Side-chain replacements in a minibinder against a MerR-type protein

The target was the HTH merR-type domain-containing protein from Sphaerisporangium.

Target sequence: MTRGAKAVVEATGVPRTTLMRWVEEGLLQPRPRGRGTPQEWPAAEVAIAVLLARLVAAGMHTAPAAAVARTVVAFGLDEVELGQGLTLKIAPPPI

Starting minibinder: SDIIEEIEKLLEILKFLSGDSSDEDIRELVRAVKKFIKEVKKSKDDPKDKRFIKEAKRIKKFAEFLVKKYSDIEYVIGFRQLIKLLEKLLQ

This is the structural model for those sequences.
Amino acid sequence: MTRGAKAVVEATGVPRTTLMRWVEEGLLQPRPRGRGTPQEWPAAEVAIAVLLARLVAAGMHTAPAAAVARTVVAFGLDEVELGQGLTLKIAPPPI
Amino acid sequence: SDIIEEIEKLLEILKFLSGDSSDEDIRELVRAVKKFIKEVKKSKDDPKDKRFIKEAKRIKKFAEFLVKKYSDIEYVIGFRQLIKLLEKLLQ
């Protein structure tokens, strides 16, 4: 299942220009279908974008936020060691 | 299962996060992990082969060194996840 960019803008709550900048910087990689086709966002990449947006809103710089978001989503992590004795907790989704 | 599949997924994430990095240590880690996965997949007979255990330990030590060398979370998060996966493999 994939989503278009409009749905991702709504899910992340960030401006479209911010979302596209993150794509241009390589922080997010939606799947192009070929030249001239609309962007497609696999569900995992949407989840990464949403978590990236939340981490940035919480004050994390964009590059570390993207690395954390991608690793967390890929492995279903509920915590990440940030270094310096700090651990980020990612609560499991509510049931 | 498979811990090897999770290490493959991590390899793709490491490539993704580093982009076309010219950092030789990150490239060397990526190459070592890729070679390790390839050798494990070729071995159909013995998942406890001493070569795999030795190589997993070597890669783990290298990743531990890189965690100390780098402070940037965008690199270190992948190295730490690799260490965790290799620890599971070595149990």

All structures, and all judgments of whether a change strengthened, weakened or maintained binding, came from computation rather than measurement.

The first candidate, I26V, ranked about level with the starting design, which remained the parent. Neither isoleucine nor the shorter valine made lasting contact with the target from this position in the binder's second helix.

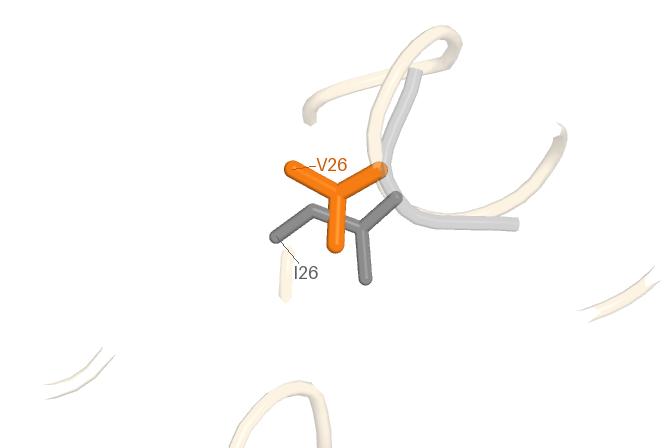
I26V is shown with no target residue near enough to draw; in all close-ups the old side chain is gray, the new one orange and target residues blue. In every panel, a dashed line is a polar contact in that particular model; some don't hold up in repeat predictions, and the text doesn't count them.

R80K left computed binding essentially unchanged and was not kept. In the binder's fourth helix, Arg80 had packed against the target's strand residue Glu81, forming a salt bridge and a hydrogen bond to its backbone. Lysine retained the packing and salt bridge, suggesting that the hydrogen bond was dispensable. The binder's Glu74 also gained contact with target Pro64.

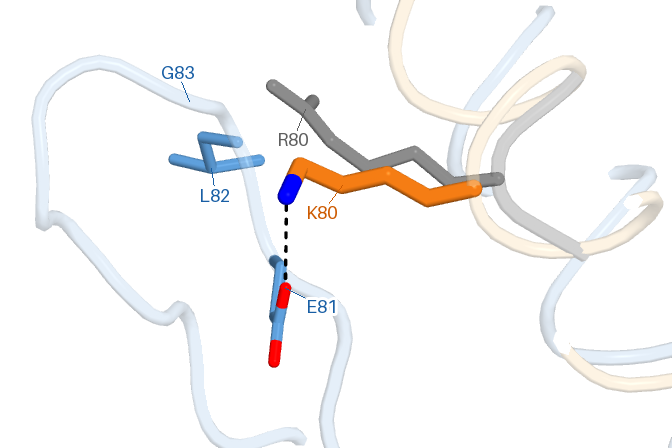
R80K is shown with target Glu81, Leu82 and Gly83.

With E6L+F16Y+Q81N, computed binding fell sharply, and the complex could not be modelled reliably. In the parent, Glu6 grazed the target's Phe75, Phe16 lay against its Gln29 and Arg70, and Gln81 against its Thr71 and Phe75. An added hydroxyl at 16 or a shorter reach at 81 might have disturbed that packing, but the effects could not be separated.

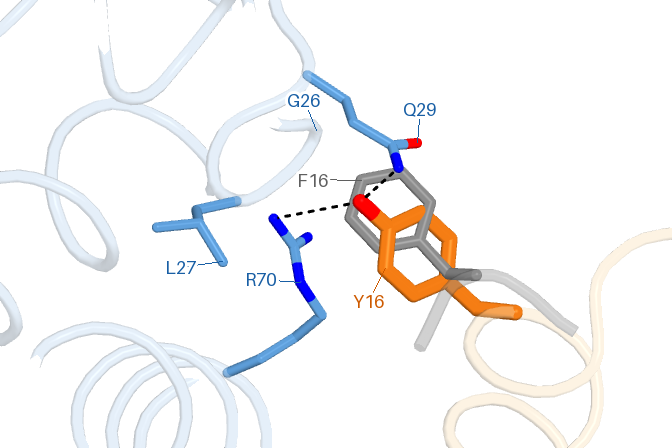
F16Y is shown with target Gly26, Leu27, Gln29 and Arg70.

K9V+E74A+I77D ranked far worse, with no dependable binding geometry. The binder's Lys9 had rested on target Phe75 and hydrogen-bonded to the backbone of target Ala74, a bond valine's side chain cannot make. Binder Glu74 had made only glancing contacts. Ile77 had covered the target's Ala67, Val68, Thr71 and Val80, a largely nonpolar patch where burying aspartate would probably be costly.

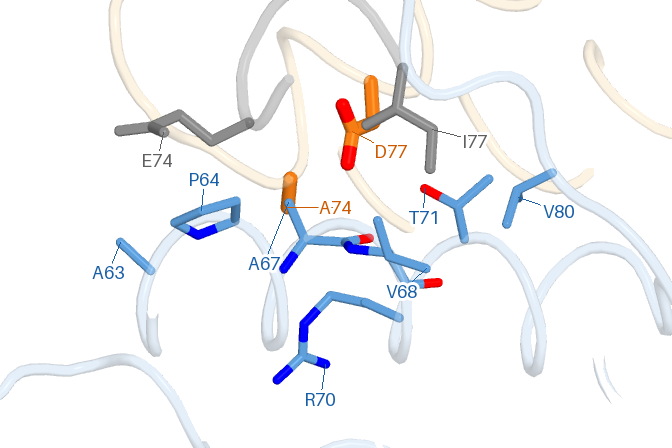
I77D and E74A are shown with target Ala63, Pro64, Ala67, Val68, Arg70, Thr71 and Val80.

Computed binding also dropped steeply for F16D+I77Y+R80K, whose placement was uncertain. Because R80K alone had been neutral, suspicion fell on the other replacements. Aspartate removed the ring that met target Gln29 and Arg70, while tyrosine may have been too bulky for the patch beneath Ile77.

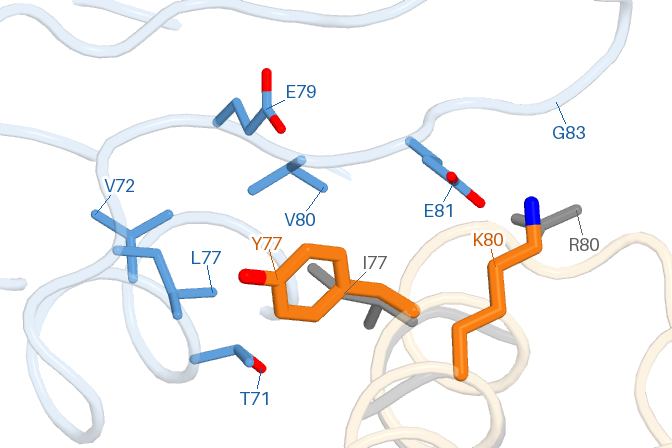
I77Y and R80K, laid onto the parent's pose, are shown with target Thr71, Val72, Leu77, Glu79, Val80, Glu81 and Gly83.

L10A+L17F+L85Y ranked worse and yielded no trustworthy pose. The binder's Leu10 and Leu85 had both touched target Phe75, and Leu17 had touched target Ala67. One side chain shrank while two became aromatic, so either a gap or crowding could have been responsible.

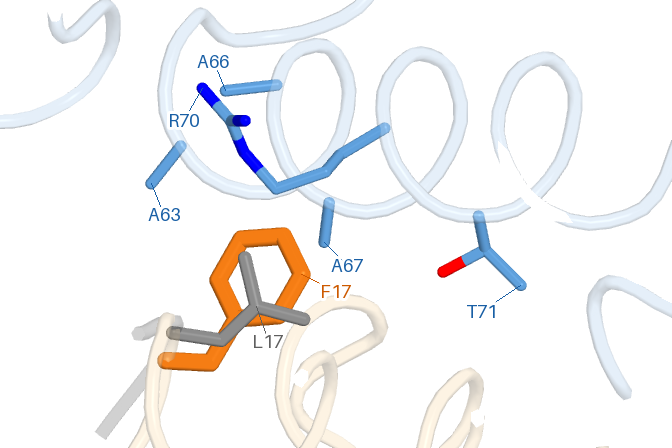
L17F, laid onto the parent's pose, is shown with target Ala63, Ala66, Ala67, Arg70 and Thr71.

I77N on its own sent computed binding far down and left the binder without a convincing placement. Asparagine is not much smaller than isoleucine, but its amide needs hydrogen-bond partners. The target's Ala67, Val68 and Val80 offer only hydrocarbon side chains, so the loss probably reflected a need for nonpolar packing here.

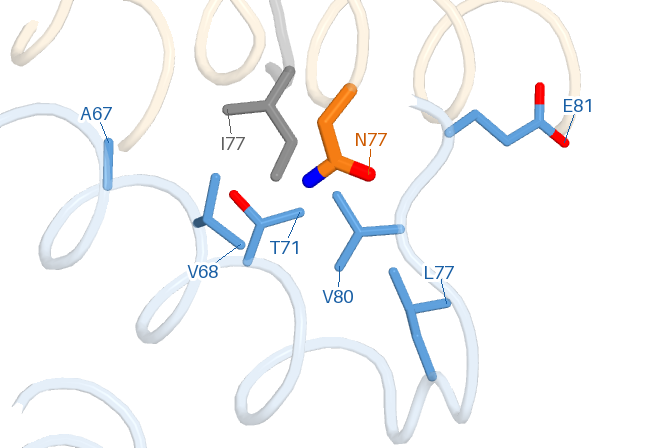
I77N is shown with target Ala67, Val68, Thr71, Leu77, Val80 and Glu81.

For I73Q+E74P+I77V, computed binding went down and the pose was unresolved. The binder's Ile73 had packed against target Pro64 and Leu82, nonpolar partners less suited to glutamine. Proline could have strained the fourth helix, and valine shortened the side chain at 77. No single cause could be assigned.

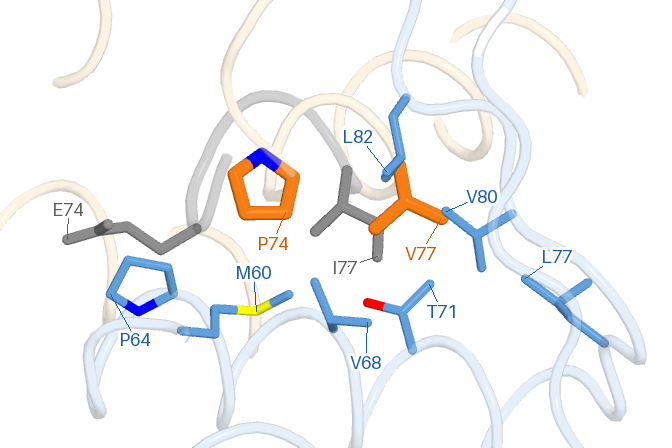
I77V and E74P are shown with target Met60, Pro64, Val68, Thr71, Leu77, Val80 and Leu82.

L10A alone ranked better and became the parent. In the first helix, leucine had pressed against target Phe75, whereas alanine only brushed it. Less bulk may have let the binder settle more comfortably. Binder Glu74 gained packing on target Pro64, although that had also happened with the neutral R80K. The earlier loss with L10A+L17F+L85Y now appeared to involve the aromatic replacements.

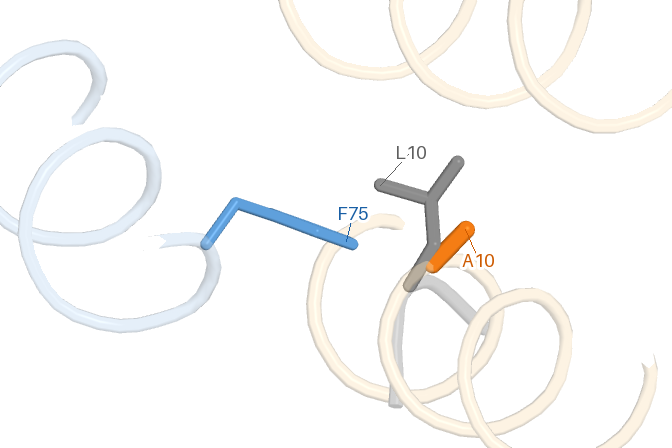
L10A is shown with target Phe75.

Adding E74P lowered computed binding greatly. The binder's glutamate had lain against target Ala63 and Pro64. Proline kept only Pro64, and binder Ile77 lost target Ala67. Proline lacks a backbone amide hydrogen, so a distorted helix was a plausible explanation alongside the loss of the long polar side chain.

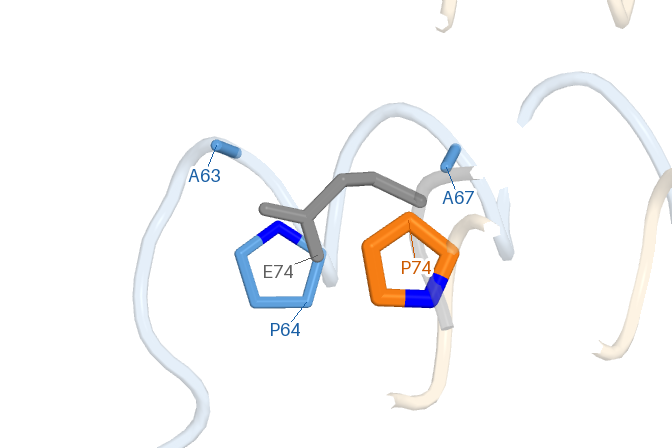
E74P is shown with target Ala63, Pro64 and Ala67.

A32L made no appreciable difference to the ranking and was set aside. Like position 26, this site in the binder's second helix had no persistent target contact before or after replacement.

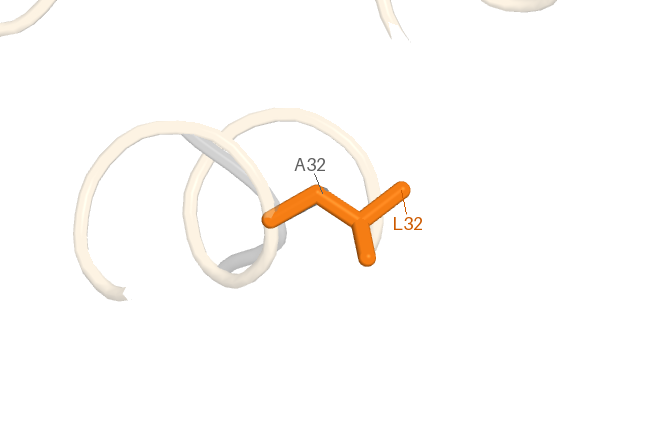
A32L is shown with no target residue near enough to draw.

F16H+I77Y+Q81Y ranked far below the parent, and no reliable complex emerged. Histidine made the ring facing target Gln29 and Arg70 smaller and more polar. Tyrosines replaced Ile77, over the nonpolar patch, and Gln81, beside target Phe75. Crowding was plausible, and both candidates containing I77Y had fared badly, but neither isolated it.

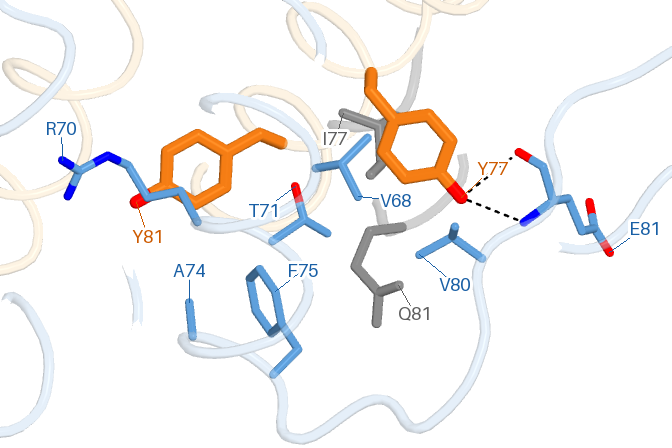
I77Y and Q81Y are shown with target Val68, Arg70, Thr71, Ala74, Phe75, Val80 and Glu81.

L85Q caused a large fall in computed binding, with no well-defined pose. The binder's Leu85 had packed on target Phe75 from the fourth helix. A polar amide probably made a poorer partner for that ring, and may also have weakened the binder's own core.

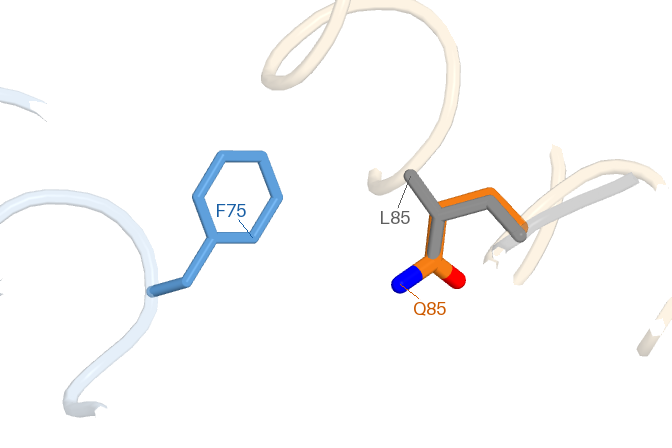
L85Q, laid onto the parent's pose, is shown with target Phe75.

Computed binding went up with L14S+I77V+G78F, and all three replacements passed into the new parent. Val77 stayed on the target's Thr71 and Val80 but lost Ala67 and Val68. Positions 14 and 78 had no stable target contact in either design, so any contribution was probably indirect. The binder gained packing of Ile13 on Phe75, Arg80 on Glu81 and Gln81 on Thr71, while its Leu17 left Ala67. This suggested a small repositioning that could not be credited to one replacement.

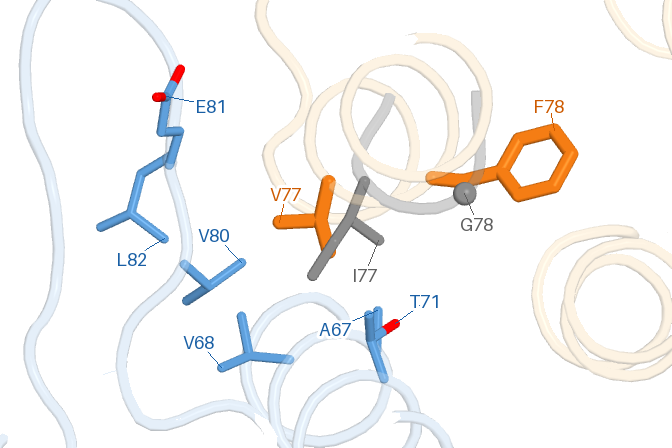
I77V and G78F are shown with target Ala67, Val68, Thr71, Val80, Glu81 and Leu82.

E74L ranked much worse than this parent. Leucine lay on target Ala63 instead of Pro64, and binder Val77 picked up target Val68. These modest shifts did not explain so large a drop. Since leucine favors helices, the result suggested that glutamate supplied something beyond a regular backbone, perhaps polarity at the interface edge.

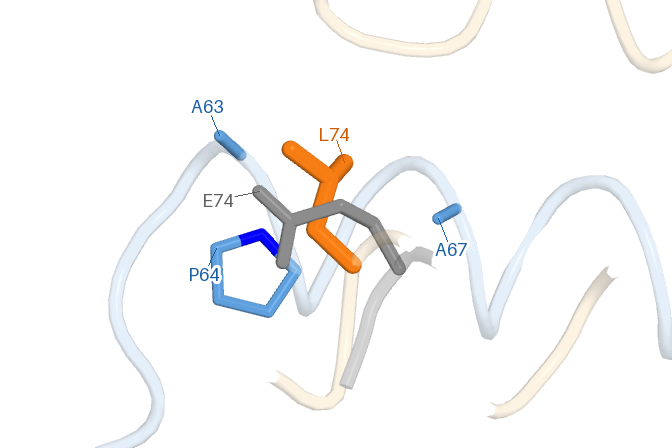
E74L is shown with target Ala63, Pro64 and Ala67.

With E6R, computed binding went down substantially. Both side chains merely skimmed target Phe75, but the binder's Lys9 lost its hydrogen bond to target Ala74, its Ile73 left Pro64, and its Gln81 left Thr71. Glu6 lay a helical turn from Lys9, so reversing its charge may have repelled and displaced the lysine.

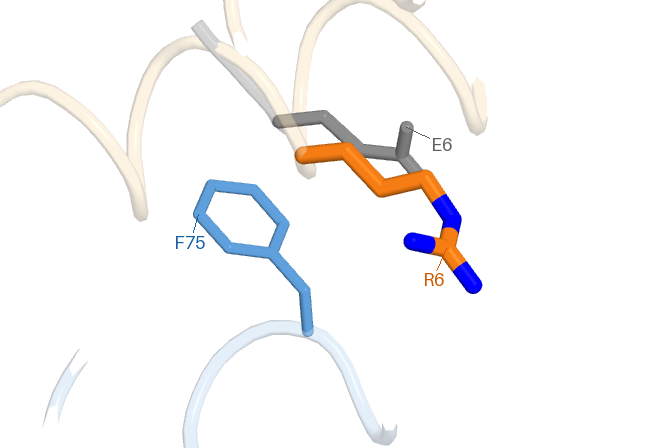
E6R is shown with target Phe75.

D20H raised computed binding and was kept. Asp20, in the binder's first helix, had no sustained target contact. Histidine hydrogen-bonded to the backbone of target Glu25 and packed on Leu27, probably because its ring offers both a hydrogen-bond donor and a flat surface. The binder's Phe16 moved off Gln29 and gained Leu27, Ala66 and Ala67, while its Ile13 left Phe75 and its Ile73 left Pro64.

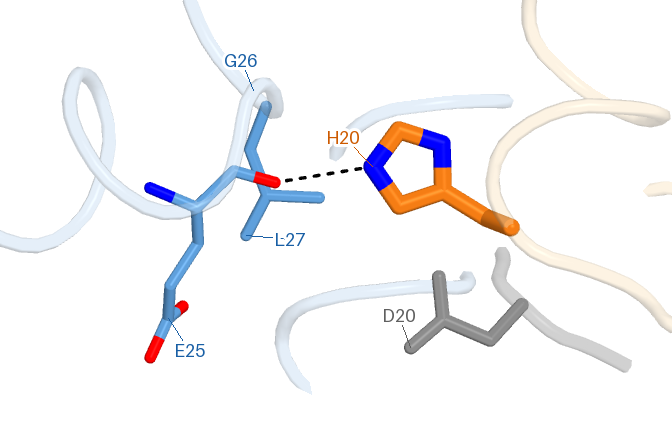
D20H is shown with target Glu25, Gly26 and Leu27, with the old binder laid onto the new pose.

The best design overall carried L10A+L14S+D20H+I77V+G78F. It ranked far better than the start and had a confidently predicted interface.

Final minibinder: SDIIEEIEKALEISKFLSGHSSDEDIRELVRAVKKFIKEVKKSKDDPKDKRFIKEAKRIKKFAEFLVKKYSDIEYVVFFRQLIKLLEKLLQ

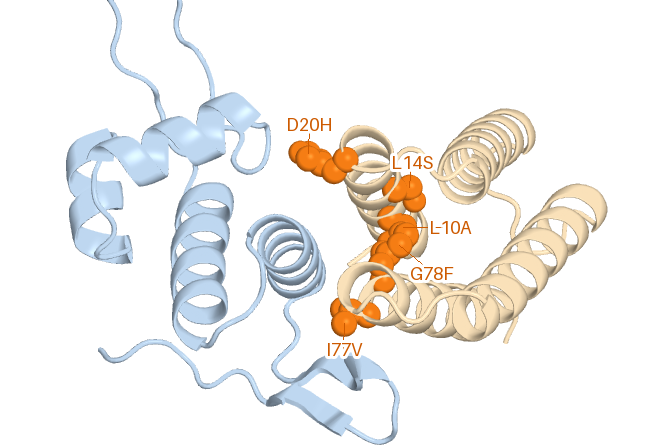
The final complex is shown with the target pale blue, the binder pale orange and side chains that differ from the start as orange spheres.

The predictions favored a binder that met this target with its first and fourth helices. On the first, they favored small alanine at 10 and histidine at 20, reaching target Glu25 and Leu27. The best design also retained Lys9 against target Ala74 and Phe75, Ile13 against Arg70 and Thr71, and the Phe16 ring against Leu27, Ala66, Ala67 and Arg70, although none of these three was varied alone.

On the fourth helix, the predictions favored a compact, branched hydrophobic side chain at 77, over target Val68, Thr71 and Val80. They also favored glutamate at 74 near target Pro64, and leucine at 85, even though it was not among the final contacts. Either arginine or lysine at 80 could pair with target Glu81. Binder Val76 against target Leu82, and binder Gln81 against target Phe75 and Leu77, completed the interface. The replacements most clearly disfavored were polar amides at 77 or 85, proline or leucine at 74, and arginine at 6. Aspartate and tyrosine at 77 also looked unfavorable, though they were seen only in combinations.